A nanobody against a Prevotellaceae acyltransferase

Target acyltransferase sequence: MKNDTARLIIGFNGTIGQSNCQSILSISETGKLIISGLTTLAKGSRLIIDNGNVELGCNFFCNGDCFIRCTSSIKVGDNNMWGWNIMLNTSDGHYTFDSGAERPLEGTIVIGKHVWLTSNIIVAKNTEVASECVVAQGTLVTGKFSEEHCLIGGVPAKIIKRGYSWKA

Starting nanobody sequence (VHH, 120 residues): EVQLVESGGGLVQPGGSLRLSCTTSTSSFSLYNMGWYRQAPGKQRELVASISTRGITYYADSMKGRFTISRDNARNTVFLEMNNLTTEDTAVYYCNADRVTPRGGIEDYWGQGTQVTVSS

The predicted pose of the binder on its target:
Amino acid sequence: MKNDTARLIIGFNGTIGQSNCQSILSISETGKLIISGLTTLAKGSRLIIDNGNVELGCNFFCNGDCFIRCTSSIKVGDNNMWGWNIMLNTSDGHYTFDSGAERPLEGTIVIGKHVWLTSNIIVAKNTEVASECVVAQGTLVTGKFSEEHCLIGGVPAKIIKRGYSWKA
Amino acid sequence: EVQLVESGGGLVQPGGSLRLSCTTSTSSFSLYNMGWYRQAPGKQRELVASISTRGITYYADSMKGRFTISRDNARNTVFLEMNNLTTEDTAVYYCNADRVTPRGGIEDYWGQGTQVTVSS
């Protein structure tokens, strides 16, 4: 169920131990933020859209110090619960080369419905996390995880458990 | 600490059936995602079946149609019904309980295992 009244709350509340850094909401002329309902990014969070779209589903919650920087596309489904210190970045920032060939600088991020990103998680470009998944503390997510109901963890990430559920 | 106790293993002829049980020591059983794994000699431990806190099940491909996982939260017990057993099913079967804590860490508990031997 989508909320008829969209509401963005950024920079308030949070958890004990988060930084004292100011929260940032920065949307360029070529950027767009699309929200579908109550959307909360707690104290210390930074949402920066240099280009492209950030789409957040209904009942989005991030519990502080989250860093979301978009140069292309970030899509997040309904009922996402993110803990603290979650980093999403769609760009490498600088070009790199593989066997003399220039690698793409930018990529997209897609996160499904009812996903729990716990804490201290980095979500790299060109990443997918399917609906109903849990990403364990300290994970570096670098690829596509299309199977629902999984526990994902590790550096780099892999499926740790299948047939998995969570609730707040 | 959560303790898991498996039972129901034993010797069975090919084509036979067994029901494994795993009872937990915790009153918080309903918060755990449960699973059955097995390990044959010289092989890595592999998932057999799992069942989430909300009843979502998953089966390894070779077990589909033959094995059924279920849970009884009132008795703090998870079950594995194994039918049409073959010698390839001979292994130690382990019960697993797993959850992500509110802090984001993983609680992962294993039983001692129960031997299943399918012998002609």
């Amino acid at each position: 169920m989508k909320n008829d009244t969209a509401r963005l709350i950024i920079g308030f509340n949070g958890t004990i131990g988060q930084s004292n850094c100011q929260s940032i909401l920065s949307i360029s002329e070529t950027g767009k933020l699309i929200i579908s309902g109550l959307t909360t990014l707690a104290k210390g969070s930074r949402l920066i859209i240099d280009n492209g779209n950030v789409e957040l589903g209904c009942n989005f919650f991030c519990n502080g110090d989250c860093f979301i920087r978009c140069t292309s596309s970030i899509k997040v489904g309904d009922n996402n619960m993110w803990g603290w210190n979650i980093m999403l970045n769609t760009s490498d920032g600088h070009y790199t080369f593989d066997s003399g060939a220039e690698r793409p600088l930018e990529g997209t991020i897609v996160i499904g419905k009812h996903v729990w990103l716990t804490s201290n998680i980095i979500v790299a470009k060109n990443t997918e996390v399917a609906s109903e998944c849990v990403v364990a503390q300290g994970t570096l997510v670098t690829g596509k995880f299309s199977e629902e109901h999984c526990l994902i963890g590790g550096v780099p990430a892999k499926i740790i458990k299948r047939g998995y559920s969570w609730k707040a | 600490e959560v303790q898991l106790v498996e039972s129901g293993g034993g010797l069975v002829q090919p084509g036979g059936s067994l029901r494994l049980s795993c009872t937990t020591s915790t009153s918080s059983f309903s918060l755990y995602n449960m699973g059955w794994y097995r390990q044959a000699p010289g092989k890595q431990r592999e998932l057999v079946a799992s069942i989430s806190t909300r009843g979502i099940t998953y089966y390894a491909d070779s077990m589909k149609g033959r094995f059924t996982i279920s849970r009884d939260n009132a008795r703090n017990t998870v079950f594995l019904e194994m039918n049409n057993l073959t010698t390839e099913d001979t292994a130690v079967y382990y019960c697993n309980a797993d959850r992500v804590t509110p802090r984001g860490g993983i609680e992962d508990y294993w039983g001692q295992g129960t031997q299943v031997t399918v012998s002609s």

Residues are numbered sequentially along each chain, without an antibody numbering scheme. All structures and binding effects described here, however plausible, are computed and have not been measured.

The site combines target strand residues V134, L151, K161 and R162 with loop residues that include W116, A136, Q137, H149, G163, Y164 and S165. In the starting design, the binder's CDR2 lies along target R162 to S165, and CDR1 meets Y164 and S165. CDR3 covers the nonpolar side chains of target W116, V134, L151 and Y164 and, together with the framework, places polar groups around K161. Each trial makes one swap in the reference, meaning the best design so far, which is initially the starting design.

Trial 1. Where D98E is made in CDR3, the binder's predicted affinity slips. Binder D98 rests against target K161 and Y164 and hydrogen-bonds to the tyrosine. Glutamate keeps the charge but carries it one methylene farther out, and that extra length may fit poorly here. The variant cannot be placed reliably on the target, so its contacts are unknown. D98 stays.

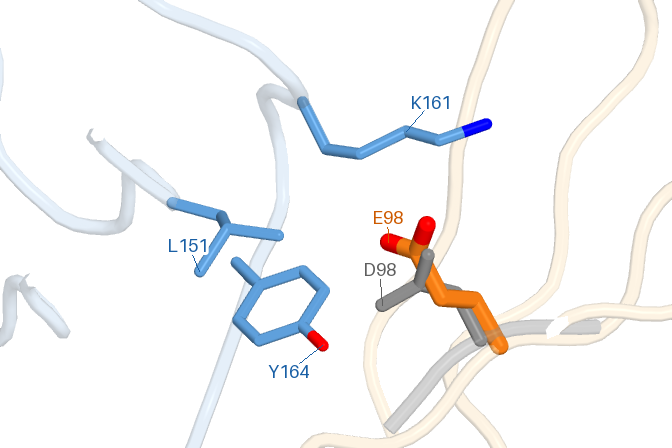
The D98E swap, with the old side chain in gray, the new one in orange, and target L151, K161 and Y164 in blue. Each close-up shows one of several predicted models, with close polar atoms joined by dashes; some don't hold up in repeat predictions, and the text doesn't count them.

Trial 2. For the T101K variant, also in CDR3, the computed verdict is detrimental. Binder T101 only grazes target W116, and the lysine variant has no dependable bound model. A long, charged side chain in place of a small, branched one could alter the loop's preferred shape, but the contacts do not explain the loss. The swap is dropped.

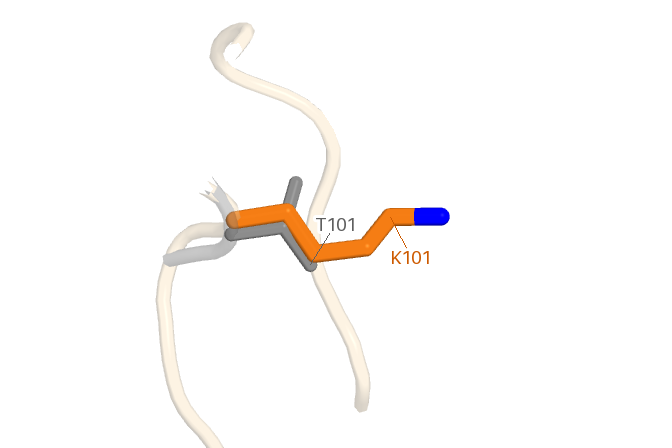
The T101K swap, with no target residue near enough to be drawn.

Trial 3. The S50G variant, altered in CDR2, is predicted to bind far more weakly than the reference. Binder S50 hydrogen-bonds to the backbone of target R162, whereas the position of the glycine variant on the target is uncertain. Glycine removes the hydroxyl and makes the chain more flexible, either of which could loosen CDR2 from this stretch of the target. S50 is retained.

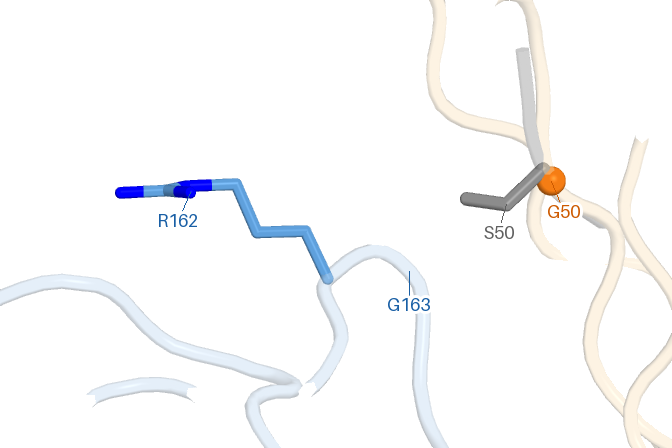
The S50G swap beside target R162 and G163.

Trial 4. With G105E in CDR3, modelled affinity climbs. Binder G105 makes only marginal contact with target Q137, and the same is true of E105, so no new contact accounts for the gain. Glutamate may restrict a flexible loop, or its charge may suit a site containing lysine and arginine, but both ideas are conjecture. The G105E variant becomes the reference.

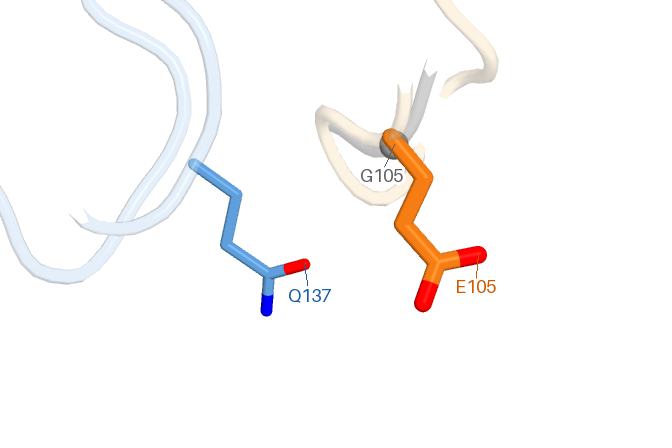
The G105E swap beside target Q137.

Trial 5. The predicted verdict on N33S, in CDR1, is strongly detrimental. Binder N33 lies against target Y164 and hydrogen-bonds to the backbone of S165. No trustworthy complex emerges with serine. Although still polar, serine is shorter and probably cannot reach the target backbone while covering the tyrosine as the amide does. The reference keeps N33.

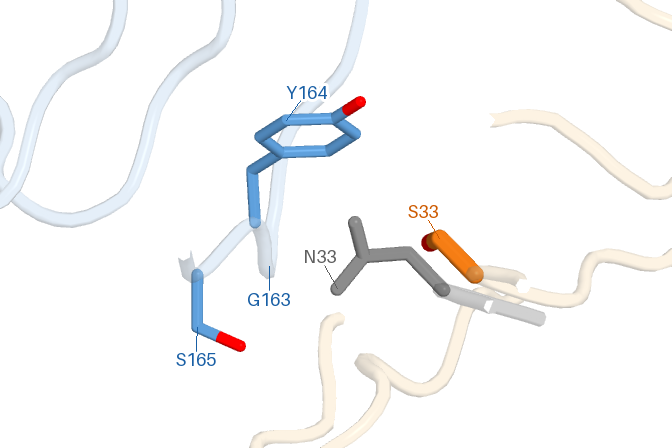
The N33S swap with target G163, Y164 and S165.

Trial 6. Binding of the S50D variant, in CDR2, is computed to be far weaker than that of the reference. The swap replaces the serine that bonds to the backbone of target R162, and the variant's binding mode is unresolved. An acid might seem a natural partner for arginine, but the existing bond is to the main chain. Taken with S50G, the result suggests that this position needs a small, neutral hydrogen-bonding group. S50 again stays.

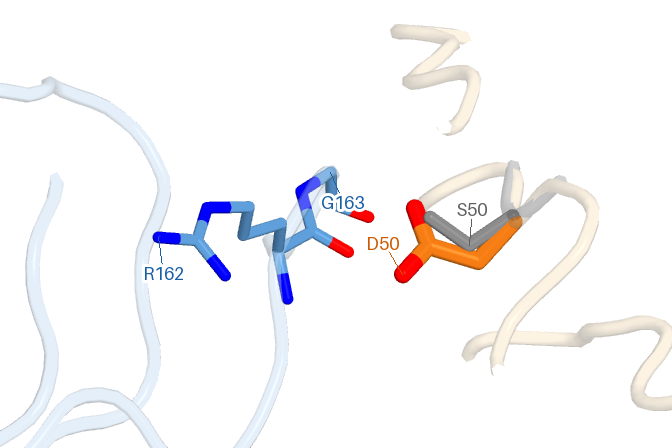
The S50D variant laid onto the earlier design's pose, with target R162 and G163.

Trial 7. Where Y58F is made in CDR2, predicted affinity rises. Binder Y58 lies against target R162, and F58 preserves that contact. An aromatic ring offers a broad surface to arginine's aliphatic stem and flat, charged tip. Since only the hydroxyl is removed, the ring appears to be the useful part, and the hydroxyl may cost some desolvation without a compensating bond. The reference now carries G105E+Y58F.

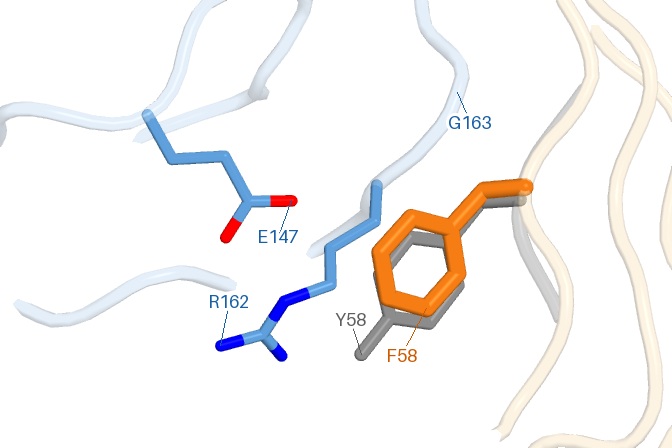
The Y58F swap with target E147, R162 and G163.

Trial 8. For R54E, in CDR2, the computed verdict is beneficial. Both the old arginine and the new glutamate sit against target S165, so direct contacts do not distinguish them. Target K167 is nearby, and reversing the binder's charge may turn repulsion into attraction at a distance, although no salt bridge appears. The swap is carried forward, making the reference G105E+Y58F+R54E.

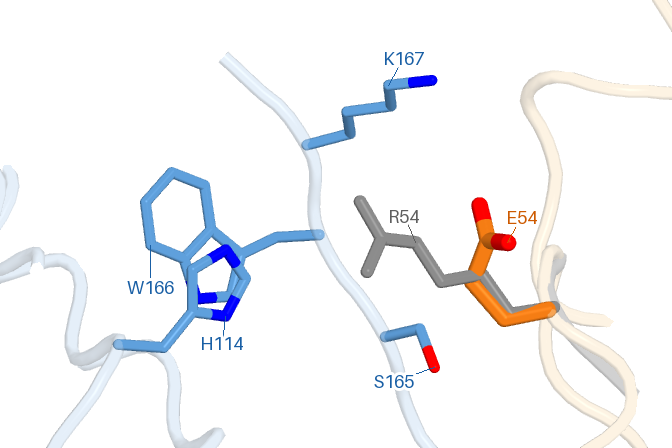
The R54E swap with target H114, S165, W166 and K167.

Trial 9. The D108S variant, altered in CDR3, has predicted binding on par with the reference. Binder D108 forms a salt bridge with target K161, which S108 scarcely reaches. In the variant, however, binder D98 gains a salt bridge to the same lysine. This handover plausibly offsets the loss and suggests that K161 can take its counter-charge from either position. With no clear gain, D108 is kept.

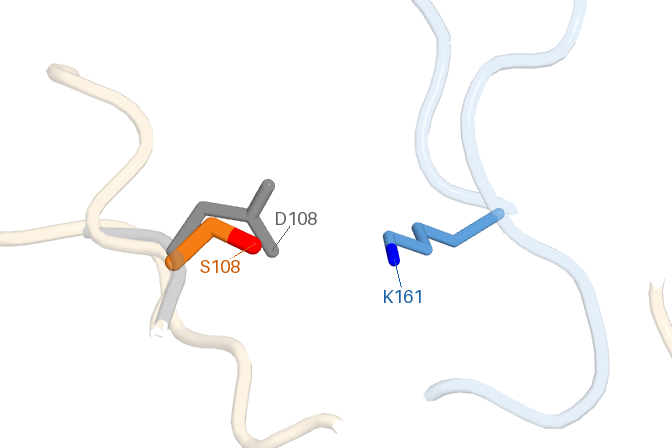
The D108S swap beside target K161.

Trial 10. With V100I in CDR3, modelled affinity falls. Binder V100 nestles among target W116, V134, L151 and Y164, and its backbone hydrogen-bonds to Y164. I100 still meets W116, L151 and Y164 but loses the V134 contact and the hydrogen bond. Farther along the loop, binder I106 leaves target A136 and L151, and binder G104 exchanges its backbone-to-backbone bond with target Q137 for a different hydrogen bond to that residue. The added methylene seems to overfill a snug space and displace the loop. V100 stays.

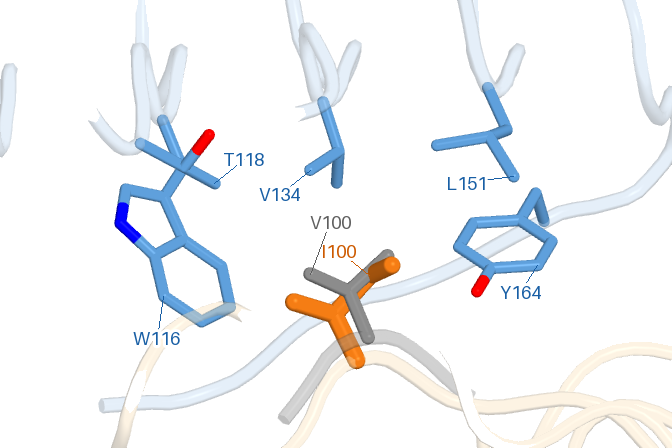
The V100I swap among target W116, T118, V134, L151 and Y164.

Trial 11. The predicted verdict on N96D, at the base of CDR3, is inconsequential. Binder N96 hydrogen-bonds to target K161, and the similarly shaped D96 turns this into a salt bridge. The lysine already has binder D98 and D108 around it, so another carboxylate may gain little more than it pays in desolvation and repulsion from those acids. The reference is unchanged.

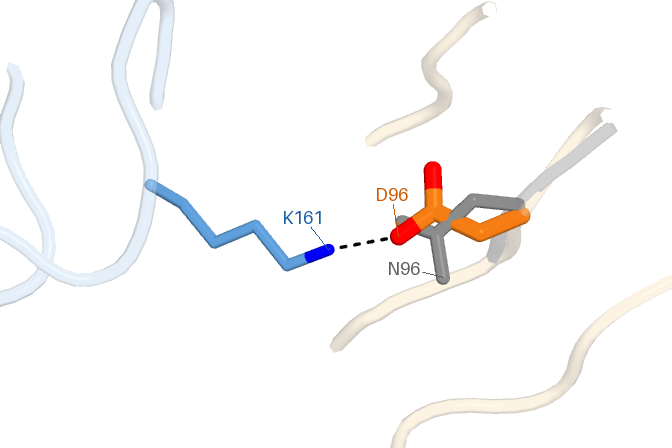
The N96D swap beside target K161.

Trial 12. Binding of the S52E variant, in CDR2, is expected to be far weaker than that of the reference. Binder S52 pairs its backbone with that of target G163, fits against Y164 and S165, and hydrogen-bonds to S165. The glutamate variant yields no reliable bound arrangement. Where the two main chains approach this closely, there is probably too little room for a long, charged side chain. S52 is retained.

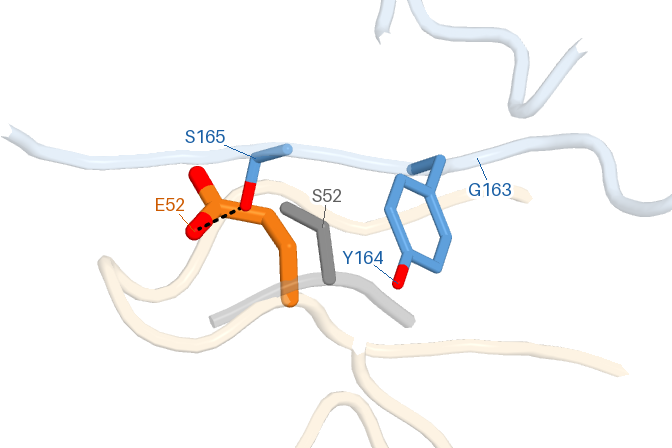
The S52E swap with target G163, Y164 and S165.

Trial 13. Where S50G is made again in CDR2, now on the G105E+Y58F+R54E reference, predicted affinity drops sharply. This time the complex can be modelled. The serine's hydrogen bond to the backbone of target R162 is gone, and G50 only brushes R162 and G163. Binder framework residue L47 gains contact with R162, which apparently does not compensate. The result supports the inference that the serine's bond matters in either background, and the swap is dropped.

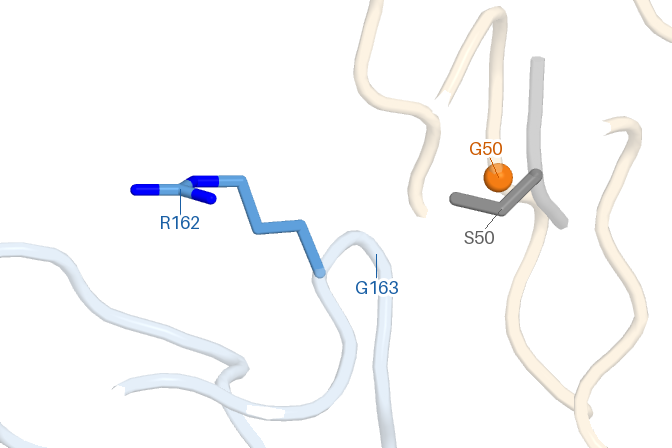
The S50G swap in this trial, with target R162 and G163.

Trial 14. For D98G, in CDR3, the computed verdict is neutral. Binder D98 contacts target K161 and Y164 and hydrogen-bonds to the latter, while G98 retains only a faint touch on Y164. The backbone hydrogen bond to that tyrosine also moves from binder V100 to R99. The aspartate thus appears dispensable, which suggests that D98E suffers from added length more than from lost contacts. The reference keeps D98.

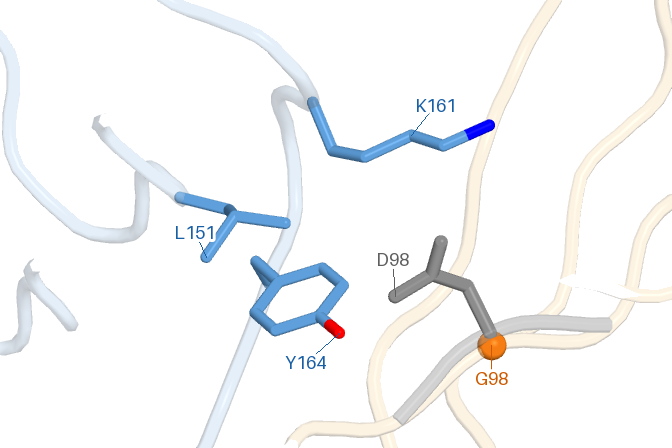
The D98G swap with target L151, K161 and Y164.

Trial 15. The P102E variant, altered in CDR3, is predicted to bind about as well as the reference. Binder P102 and its replacement both merely skim target W116. The position seems peripheral, with neither proline's rigidity nor glutamate's charge offering a net advantage. Added negative charge is therefore not predicted to help everywhere. P102 stays.

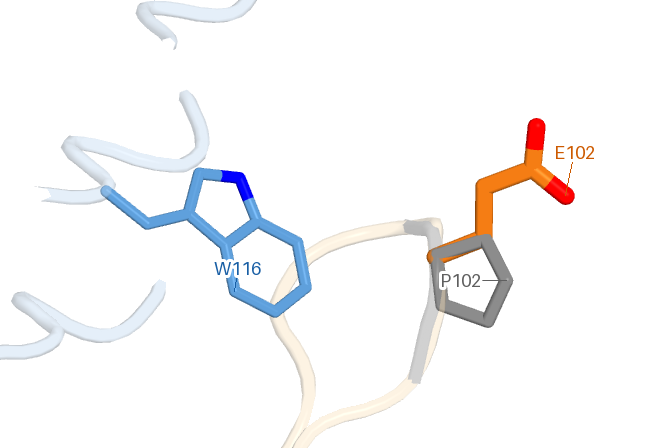
The P102E swap beside target W116.

Trial 16. With F58N in CDR2, modelled affinity falls steeply. Binder N58 still contacts target R162, as F58 does, but the neighbouring interactions change. Binder S50 loses its hydrogen bond to the R162 backbone, binder S52 loses its backbone pairing with target G163, and binder D98 no longer lies against target Y164. A new contact between binder I56 and target G163 and a salt bridge from binder D98 to target K161 apparently do not make up for this. The aromatic ring, shared by tyrosine and phenylalanine, probably helps hold CDR2 in register. F58 is retained.

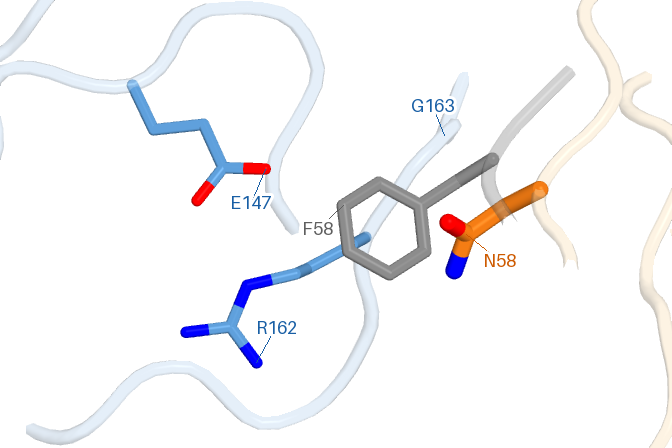
The F58N swap with target E147, R162 and G163.

The best design overall is R54E+Y58F+G105E. It is predicted to bind far better than the starting design, and its interface is modelled with confidence.

Final sequence: EVQLVESGGGLVQPGGSLRLSCTTSTSSFSLYNMGWYRQAPGKQRELVASISTEGITFYADSMKGRFTISRDNARNTVFLEMNNLTTEDTAVYYCNADRVTPRGEIEDYWGQGTQVTVSS

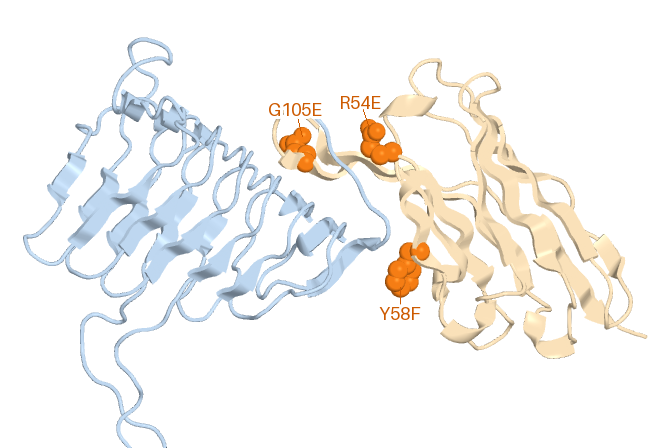
The whole final complex, with the target in pale blue, the binder in pale orange, and the side chains changed by R54E+Y58F+G105E as orange spheres.

Against this target, the predictions favor above all a close polar fit along target R162 to S165. On the binder, this means serine at 50 to bond to the R162 backbone, serine at 52 to fit against G163 to S165, and asparagine at 33 to meet Y164 and the S165 backbone. Binder position 58 is best served by an aromatic ring against target R162, with phenylalanine preferred to tyrosine. At binder position 100, valine suits the nonpolar patch of target W116, V134, L151 and Y164 better than the larger isoleucine.

The predictions also favor glutamate at binder positions 54 and 105, although neither adds a contact. The region around target K161 is more tolerant: binder D98 or D108 can be removed singly at little predicted cost, and a further acid at 96 brings no clear benefit, nor does one at the peripheral position 102. Binder Y37, I56, G104 and I106 also meet the target, but their preferences are untested. The changes to avoid, on these predictions, are removing the hydroxyl at 50, placing an acid at 50 or 52, shortening 33, losing the ring at 58, lengthening 98 or 100, and introducing lysine at 101.